The binder covers a largely helical surface of a DUF86 domain-containing protein from Bacteroidales, where nonpolar side chains lie among aspartates, an arginine and a pair of aromatic rings. The binder is a nanobody (VHH), with three binding loops, CDR1 to CDR3. Every structure and outcome here reflects how a prediction model sees the interface, and none is a laboratory measurement.

Target sequence: MRERNRDKGRLEDIVFYSNNVKTILDGVSYEDFVNDIRIYYSVMKNIEIIGEAANMLSKDFIETHTELPWKQIIGMRHVLVHGYAQVSNVDLWDTARNDIDPLCQRVLAYLNEIDWQKWIDN

Starting nanobody: EVQLVESGGGLVQPGRSLTLSCAASGFTVGRARMGWYRQAPGKQRELVAAISYLMTSYADSVKGRFTISRDNAKNSIYLQMNSLRPEDTALYYCARLTADGGGVLDVWGQGTQVTVSS

Predicted structure:
Amino acid sequence: MRERNRDKGRLEDIVFYSNNVKTILDGVSYEDFVNDIRIYYSVMKNIEIIGEAANMLSKDFIETHTELPWKQIIGMRHVLVHGYAQVSNVDLWDTARNDIDPLCQRVLAYLNEIDWQKWIDN
Amino acid sequence: EVQLVESGGGLVQPGRSLTLSCAASGFTVGRARMGWYRQAPGKQRELVAAISYLMTSYADSVKGRFTISRDNAKNSIYLQMNSLRPEDTALYYCARLTADGGGVLDVWGQGTQVTVSS
């Protein structure tokens, strides 16, 4: 169910799990990432949850906030985490290292800028 | 084996547009971080535009005029260059970019020449 009254919570989840990815990868090299299953699967799981949270955003939110590539964000759970096509460790790493923080910063801007009572009432 | 083949360069007048193409083999473009570089005579190679799974970025000198994009069906990236200026004259290279040494070498061919002149 993708109702407006849940959009704020979904964005808060995206921020929470994005911060987990950044914390997990702090001081972590690519070699550490691919050779430590605790790091690898923790990053993978957090990215999956970010994609699922984005998938649960209302249609209205997605259509009115196009600064982020919501189709690609939602697709992360299929492309990077569970695809039957071989998931490249490099592709997962590059997304986690380069894209998660900018995603998080834009979502934080939404959380701070949107009048949530007005959003829910409409 | 990773290969990148650039095309679409040419001689154009200032203010005109040109689209560069880069066909990739040996990996999937849609999930990779890719970039366009250029090198003018006597200058260092500079990153012009990059595209990753979620994000795009541009050098300040081309922001608003150039657009990087990809087509997963053709396993290719593109650089749409609008409002071209003489200072955009350079040899343009496509490259795969990997954060913190993820193991992909800078791979580029001979590049494709863009010349902006009256």
């Amino acid at each position: 169910m993708r109702e407006r009254n849940r959009d704020k919570g979904r964005l808060e989840d995206i921020v929470f799990y994005s911060n987990n990815v950044k914390t997990i990868l702090d001081g972590v090299s690519y070699e550490d990432f691919v050779n430590d299953i605790r790091i690898y699967y923790s990053v993978m799981k957090n990215i999956e949850i970010i994609g699922e949270a984005a998938n649960m955003l209302s249609k209205d939110f997605i259509e009115t906030h196009t600064e982020l590539p919501w189709k690609q964000i939602i697709g992360m759970r299929h492309v990077l985490v569970h695809g039957y096509a071989q998931v490249s460790n490099v592709d997962l790493w590059d997304t986690a290292r380069n894209d998660i923080d900018p995603l998080c910063q834009r979502v934080l801007a939404y959380l701070n800028e949107i009048d949530w009572q007005k959003w829910i009432d409409n | 084996e990773v290969q990148l083949v650039e095309s679409g360069g040419g001689l154009v007048q200032p203010g005109r547009s040109l689209t560069l193409s880069c066909a990739a083999s040996g990996f999937t473009v849609g999930r990779a971080r890719m970039g366009w570089y250029r090198q003018a005579p006597g200058k260092q190679r500079e990153l012009v535009a990059a595209i990753s799974y979620l994000m795009t970025s541009y050098a300040d000198s081309v922001k608003g005029r150039f657009t990087i994009s990809r087509d997963n069906a053709k396993n290719s990236i593109y650089l749409q260059m609008n409002s071209l200026r003489p200072e955009d004259t350079a040899l343009y290279y496509c490259a795969r970019l990997t954060a913190d040494g993820g193991g992909v070498l800078d791979v580029w061919g001979q590049g494709t020449q863009v010349t902006v002149s009256s």

Numbering runs sequentially along each chain rather than following an antibody scheme, and all mutations are in the binder.

At the start, Arg31 in CDR1 forms a salt bridge with target Asp91. In CDR2, Ser52 hydrogen-bonds to target Asp99, while Tyr53, Leu54 and Met55 cover a patch that includes target Pro69, Ile73, Met76 and Leu103. In CDR3, Arg96 pairs with target Asp91, Asp100 pairs with target Arg97, and the Ala99 backbone hydrogen-bonds to target Trp93 and Asp94. This nanobody is the first lead.

## Design 1

Leu54 to Met, Met55 to Ser and Leu97 to Lys together rank far lower than the start. Leu54 originally sits against target Pro69 and Ile73, and Met55 against target Pro102 and Leu103, while Leu97 only grazes target Asp94. The mutant cannot be placed reliably on the target. A small polar serine plausibly leaves the nonpolar patch uncovered, though the mutations cannot be separated.

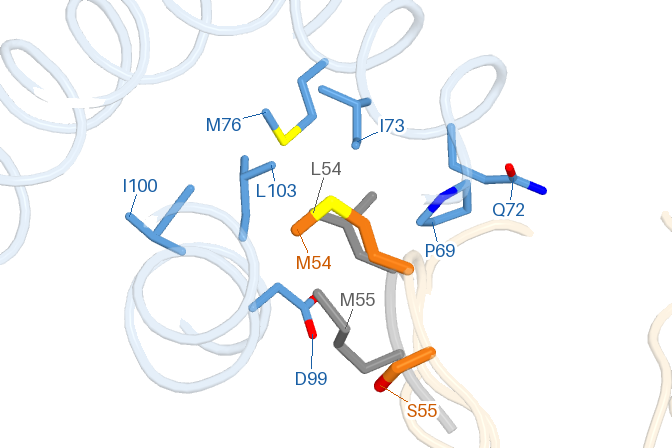
Leu54 to Met and Met55 to Ser, with old side chains gray, new ones orange, and target residues including Pro69, Ile73 and Leu103 blue. Only one of the repeated predictions is pictured each time, with dashes for its possible hydrogen bonds; only those that persist from model to model count as bonds in the text.

## Design 2

Combining Arg31 to Asp with Tyr53 to His is computed to be highly unfavorable. No dependable binding geometry emerges. Aspartate would put a negative charge where arginine pairs with target Asp91, and histidine offers less nonpolar surface than the tyrosine lying on target Gln72, Met76, Val79 and Leu80. Either could account for the drop.

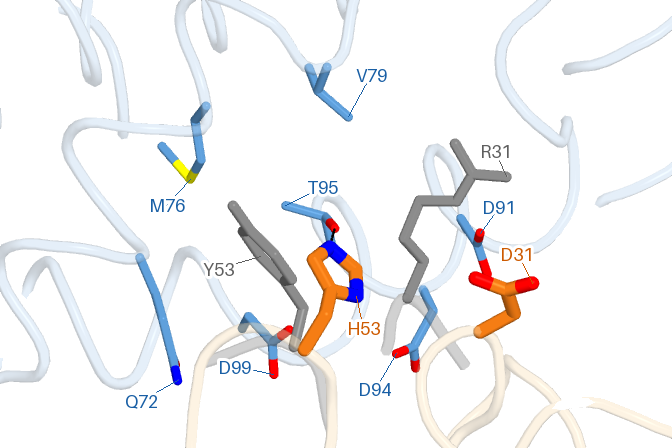
Tyr53 to His and Arg31 to Asp, with target Gln72, Met76, Val79 and Asp91.

## Design 3

With Met55 to Phe and Asp100 to Leu, the design ranks higher and becomes the current lead. Phe55 keeps methionine's contacts with target Asp99, Pro102 and Leu103 and also reaches target Leu68. Leu100 trades the salt bridge to target Arg97 for packing against target Tyr30 and Val90. Added nonpolar contact at either site may explain the gain, even though Tyr53 loses target Val79 and Leu80.

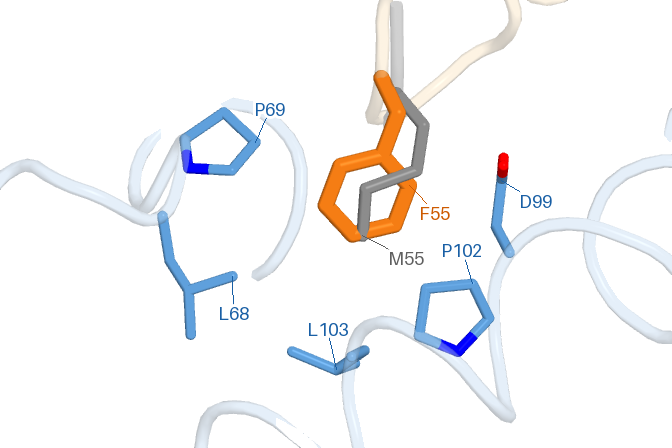
Met55 to Phe, with target Leu68, Pro102 and Leu103.

## Design 4

Arg31 to Phe and Arg33 to Trp, both in CDR1, rank far lower than the current lead. In that lead, Arg31 hydrogen-bonds to the backbone of target Gly75 and rests on target Val87 and Asp91, while Arg33 skims target Asp94 and Asn98. Two flexible, charged side chains become bulky rings, but the mutant's placement is too uncertain to show what is responsible.

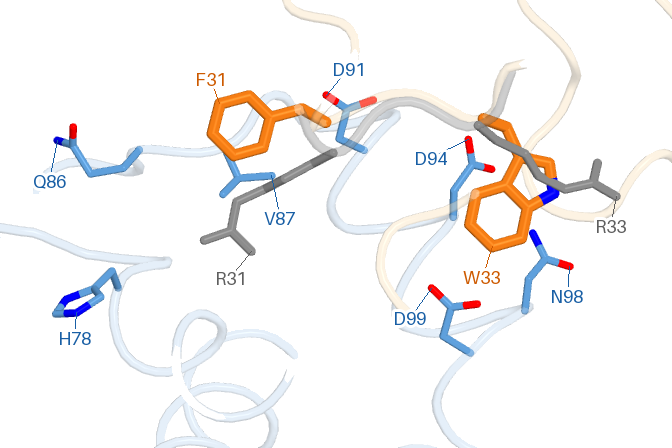
Arg31 to Phe and Arg33 to Trp, laid onto the earlier pose beside target Val87, Asp91, Asp94 and Asn98.

## Design 5

Arg31 to Phe, Leu100 to Asp and Gly101 to Ser are computed to be favorable, and all three carry forward. Phe31 gives up the hydrogen bond to target Gly75 and lies against target Val79 and Asp91. The restored Asp100 regains its salt bridge to target Arg97 and makes a backbone-to-backbone hydrogen bond with target Tyr30, which Ser101 now brushes. Binder Arg96 also gains a salt bridge to target Asp94. No single mutation can take the credit, but Phe31 is evidently acceptable in this setting.

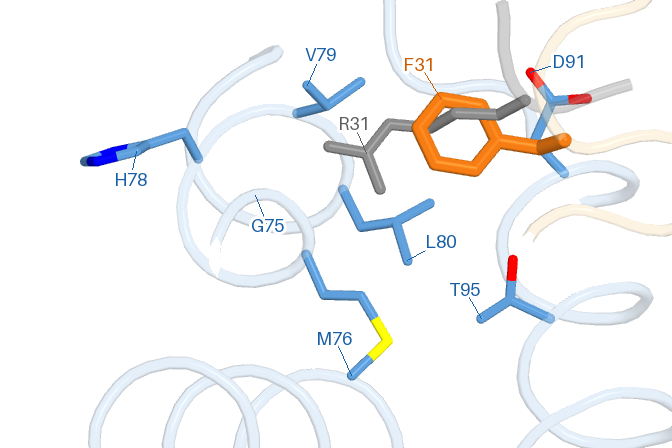
Arg31 to Phe, with target Gly75, Val79 and Asp91.

## Design 6

The pair Phe31 to Asn and Tyr53 to Val ranks far lower. Asn31 keeps target Asp91 but loses target Val79. Tyr53 had packed on target Gln72 and Met76 and hydrogen-bonded to the Gln72 backbone, whereas the short valine hardly reaches either. Both rings appear to supply reach and surface that these smaller side chains lack.

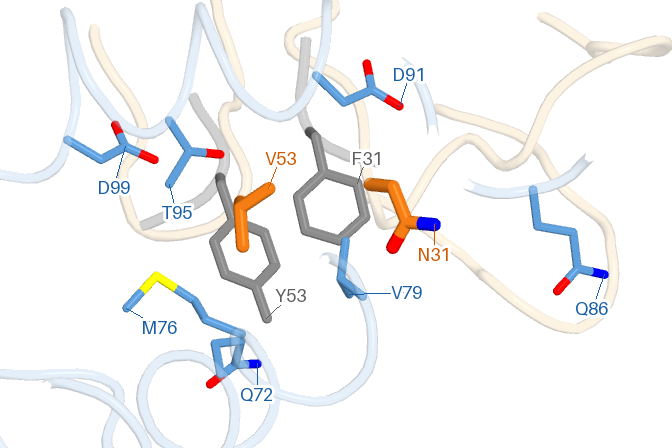
Tyr53 to Val and Phe31 to Asn, with target Gln72, Met76, Val79 and Asp91.

## Design 7

Arg33 to Gln with Leu54 to Lys is computed to be strongly unfavorable. The prediction settles on no clear arrangement. In the current lead, Arg33 touches target Asn98, and Leu54 nestles among target Pro69, Gln72, Ile73, Asp99 and Leu103. Burying lysine's charge in that largely nonpolar site is a likely cost, although Gln33 may contribute.

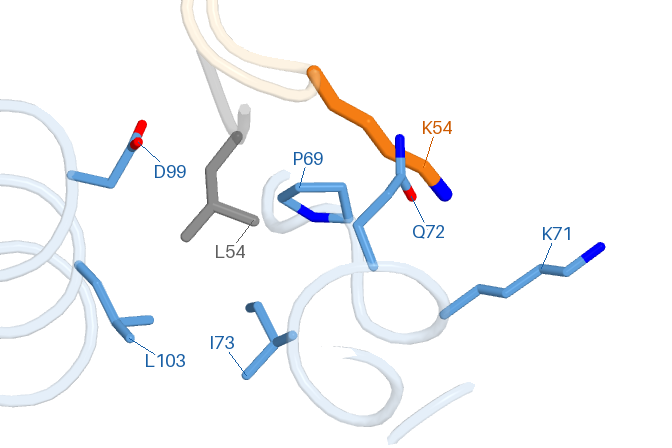
Leu54 to Lys, laid onto the earlier pose beside target Pro69, Ile73 and Leu103.

## Design 8

Leu97 to Ile and Ala99 to Tyr, both in CDR3, rank higher and pass into the current lead. Ala99 offered only a backbone hydrogen bond to target Trp93. Tyr99 keeps it, adds one to target Asp94, and packs against target Trp93 and Arg97, whose flat groups generally suit an aromatic ring. Ile97 just reaches target Asp94, where leucine had no stable contact.

Other contacts shift too. Binder Arg33 and Thr98 take over target Asp94 and Val90, respectively, from binder Arg96, and Asp100 loses its backbone bond to target Tyr30. The gain could come from either mutation.

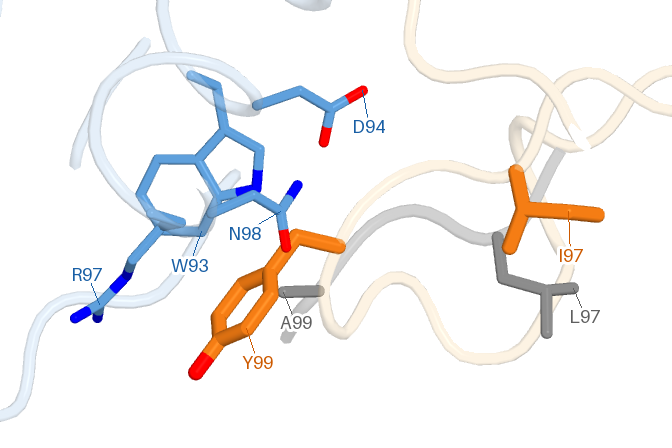
Ala99 to Tyr and Leu97 to Ile, with target Trp93, Asp94 and Arg97.

## Design 9

A design carrying Gly30 to Lys and Asp100 to Leu ranks far lower. Neither original residue holds a stable contact in the current lead, and Lys30 finds none. Leu100 reaches target Tyr30, but binder Leu105 leaves that ring, Tyr99 stops packing on target Trp93, and Arg33 loses target Asp94. Since Leu100 was part of the gain in design 3, any cost it carries probably depends on the surrounding loop.

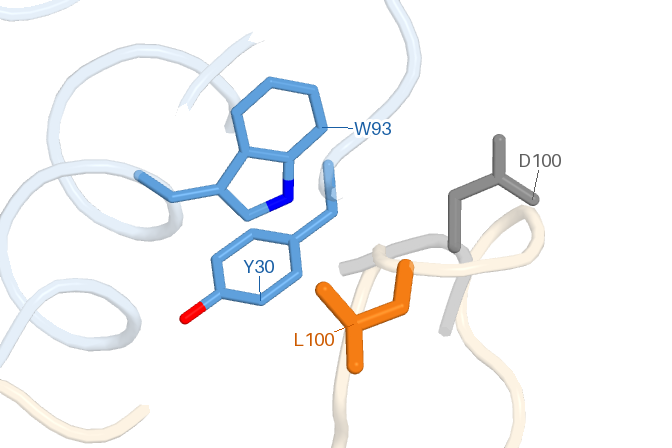
Asp100 to Leu, with target Tyr30 and Trp93.

## Design 10

Asp100 to Leu alongside Leu105 to Phe is computed to be unfavorable. Leu100 again meets target Tyr30, while Phe105 fails to keep leucine's hold there. Tyr99 loses its packing on target Trp93 and Arg97 and its bond to target Asp94. New salt bridges from Arg33 to target Asp94 and Asp99 apparently do not compensate.

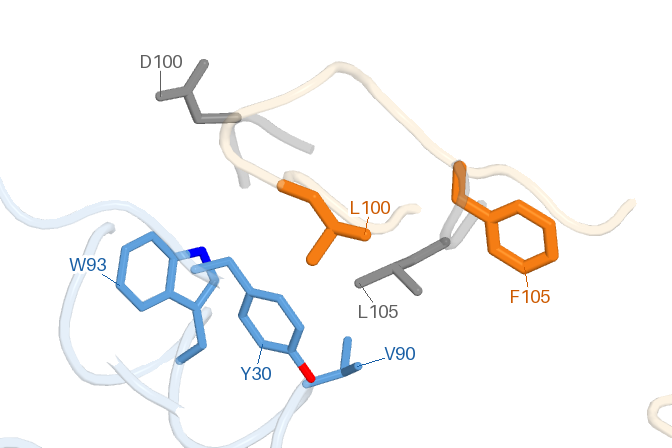
Asp100 to Leu and Leu105 to Phe, with target Tyr30, Val90 and Trp93.

## Design 11

Together, Gly30 to Lys, Phe31 to Met and Asp100 to Leu rank far lower. Lys30 grazes target Val79, Met31 keeps phenylalanine's contacts with target Val79 and Asp91, and Leu100 gains target Tyr30. Beyond Arg33 losing target Asp94, the contacts offer little explanation for so large a fall.

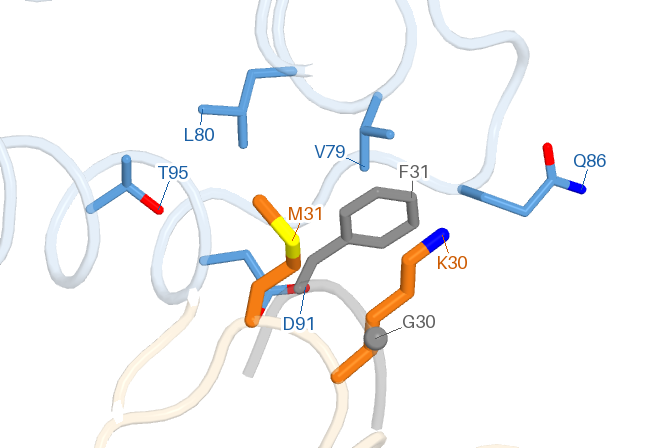
Phe31 to Met and Gly30 to Lys, with target Val79, Leu80 and Asp91.

## Design 12

Phe31 to Met plus Asp106 to Thr ranks lower than the current lead. Met31 retains target Val79 and Asp91, and position 106 has no lasting contact before or after. Yet Tyr99 loses its packing on target Trp93 and its bond to target Asp94, and Leu105 slips off target Tyr30, suggesting an indirect effect on CDR3.

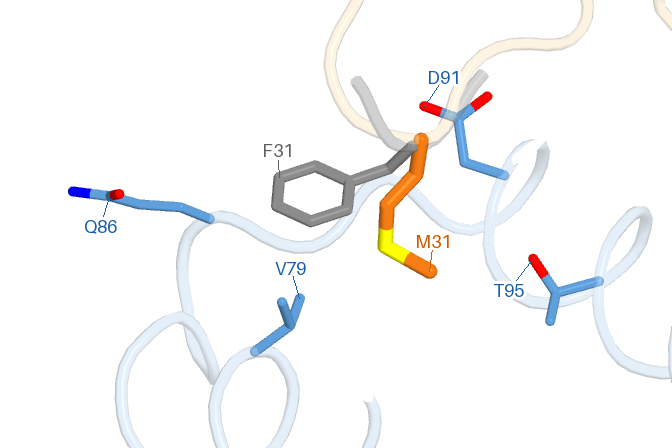
Phe31 to Met, with target Val79, Asp91 and Thr95.

## Design 13

The combination of Phe31 to Met, Asp100 to Leu and Leu105 to Phe is computed to be highly unfavorable. Leu100 gains target Tyr30 and Val90, while Phe105 and Tyr99 show the same losses as in design 10. Met31 keeps target Val79 but swaps target Asp91 for Val87. It is the only difference from design 10, so the steeper drop points to a preference for phenylalanine, perhaps for its rigid ring.

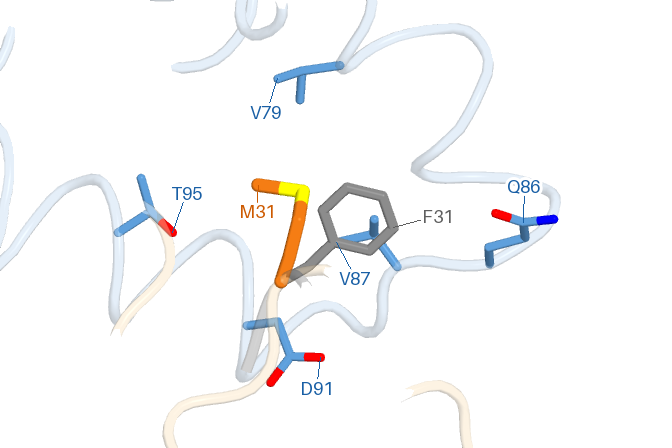
Phe31 to Met, with target Val79, Val87 and Asp91.

## Design 14

With Phe31 to Asn, Thr98 to Tyr and Tyr99 to Trp, the nanobody ranks far lower. Asn31 again loses target Val79, and Tyr98 merely keeps threonine's contact with target Val90. Trp99 still meets target Arg97, but gives up packing on target Trp93 and the bond to target Asp94. The larger CDR3 side chains find no new partners to offset these losses.

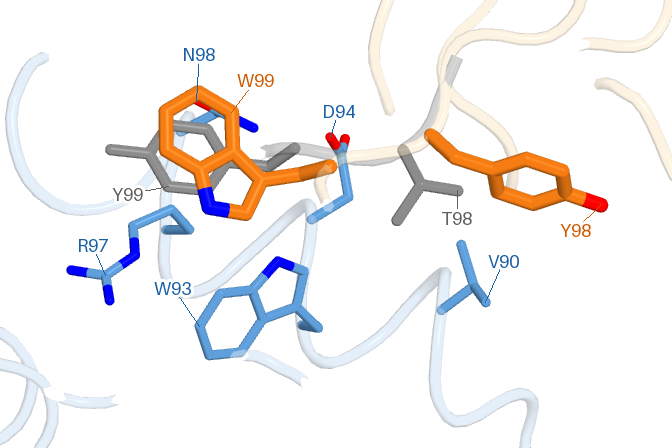
Tyr99 to Trp and Thr98 to Tyr, with target Val90, Trp93 and Arg97.

## Design 15

Arg33 to Trp, Tyr99 to Ala and Gly103 to Leu are computed to be strongly unfavorable. Trp33 keeps arginine's partners, target Asp94 and Asn98. Ala99 holds target Asp94 but loses target Trp93 and Arg97, and Leu105 leaves target Tyr30. Position 103 makes no stable contact as either residue, but replacing glycine may restrict how CDR3 can bend.

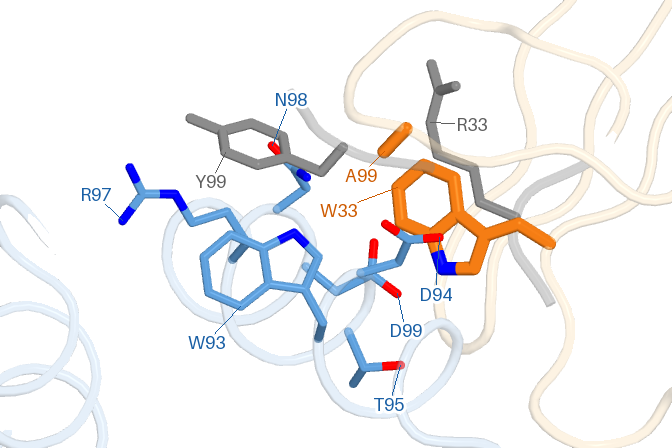
Tyr99 to Ala and Arg33 to Trp, with target Trp93, Asp94, Arg97 and Asn98.

## Design 16

In CDR2, Ser52 to Lys and Tyr53 to Arg rank far lower. The mutant has no trustworthy placement. It removes the serine that hydrogen-bonds to target Asp99 and the ring lying on target Gln72 and Met76. Long positive side chains probably fit poorly here, despite the nearby negative charge.

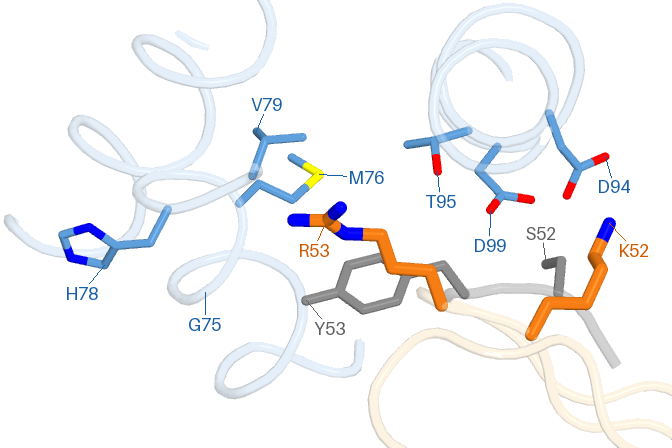
Tyr53 to Arg and Ser52 to Lys, with target Met76, Asp94 and Asp99.

## Design 17

Introducing Arg33 to Trp, Tyr99 to Ala and Asp106 to Asn is computed to be unfavorable. Trp33 preserves the contacts with target Asp94 and Asn98. Ala99 keeps the backbone hydrogen bonds but lacks tyrosine's packing on target Trp93 and Arg97. Asn106, like aspartate, has no stable target partner, so any effect of removing that charge is presumably indirect.

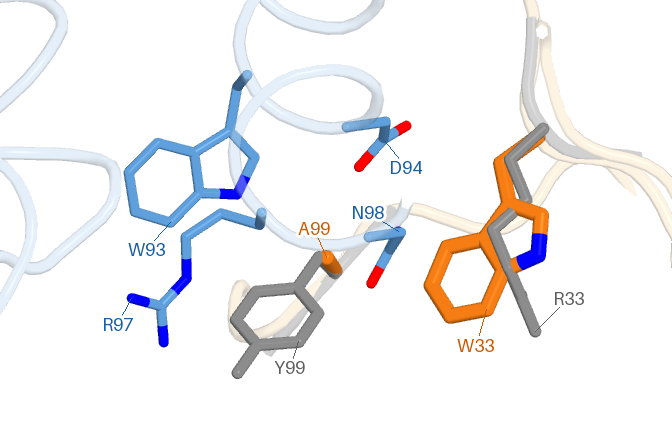
Tyr99 to Ala and Arg33 to Trp, beside target Trp93, Asp94 and Arg97.

## Design 18

The design with Arg33 to Tyr, Ile97 to Met and Tyr99 to Ala ranks lower. Tyr33 keeps target Asp94 but loses target Asn98, and Met97 skims target Asp94 as isoleucine does. Ala99 retains the backbone bonds without packing on target Trp93. Farther off, Phe31 loses target Val79 and Leu105 loses target Tyr30, which may reflect a looser overall fit.

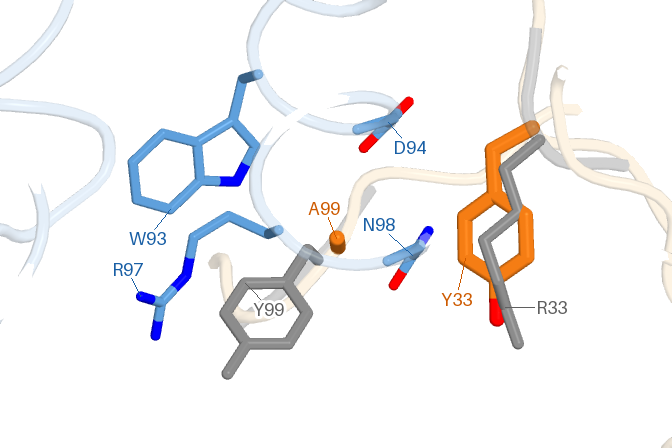
Tyr99 to Ala and Arg33 to Tyr, with target Trp93, Asp94 and Asn98.

## Design 19

Arg33 to Trp with Tyr99 to Ala ranks about level with the current lead, which stays in place. Trp33 keeps target Asn98 but not Asp94, and Ala99 keeps its bond to target Trp93 and contact with target Arg97. Thr98 loses target Val90, while Asp100 recovers its links to target Tyr30 and Arg97, possibly in compensation.

Designs 15 and 17 differ from this one only by Gly103 to Leu and Asp106 to Asn, respectively. Their drops therefore point to those mutations, although neither position steadily touches the target.

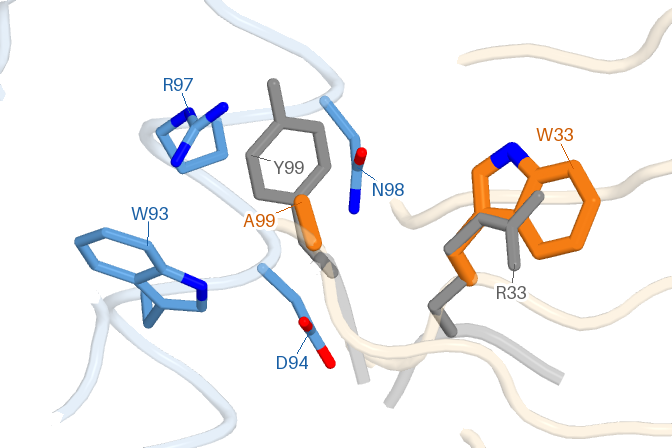
Tyr99 to Ala and Arg33 to Trp, near target Trp93, Arg97 and Asn98.

## What the predictions favor

The best overall is design 8, which ranks far higher than the start and has a confidently predicted interface. Its net mutations are Arg31 to Phe, Met55 to Phe, Leu97 to Ile, Ala99 to Tyr and Gly101 to Ser.

Final sequence: EVQLVESGGGLVQPGRSLTLSCAASGFTVGFARMGWYRQAPGKQRELVAAISYLFTSYADSVKGRFTISRDNAKNSIYLQMNSLRPEDTALYYCARITYDSGGVLDVWGQGTQVTVSS

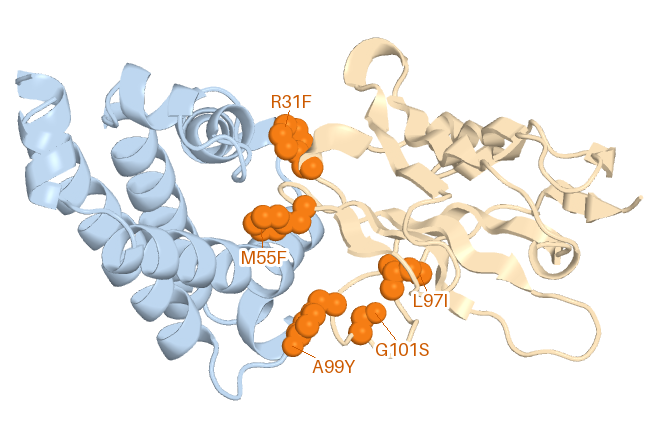
The final complex, with the target pale blue, the binder pale orange and side chains that differ from the start as orange spheres.

In CDR2, the predictions favor a small hydrogen-bonding residue followed by large aromatic or nonpolar ones: Ser52 at target Asp99, Tyr53 on target Gln72 and Met76, Leu54 on target Pro69 and Ile73, and Phe55 on target Leu68, Pro102 and Leu103. Every design that puts a charged or much smaller side chain here ranks far lower, though each carries several mutations.

In CDR1, phenylalanine at 31, against target Val79 and Asp91, fares better than designs with methionine or asparagine. Position 33, near target Asn98, accepts arginine or, in one setting with Ala99, tryptophan.

In CDR3, the favored arrangement has the backbone of position 99 bonded to target Trp93, with Thr98 on target Val90 and Leu105 on target Tyr30. Tyrosine at 99 adds packing but is not indispensable. In this version of the loop, the predictions favor aspartate over leucine at 100, and favor leaving Gly103 and Asp106 alone, probably because they help shape the loop that meets the target.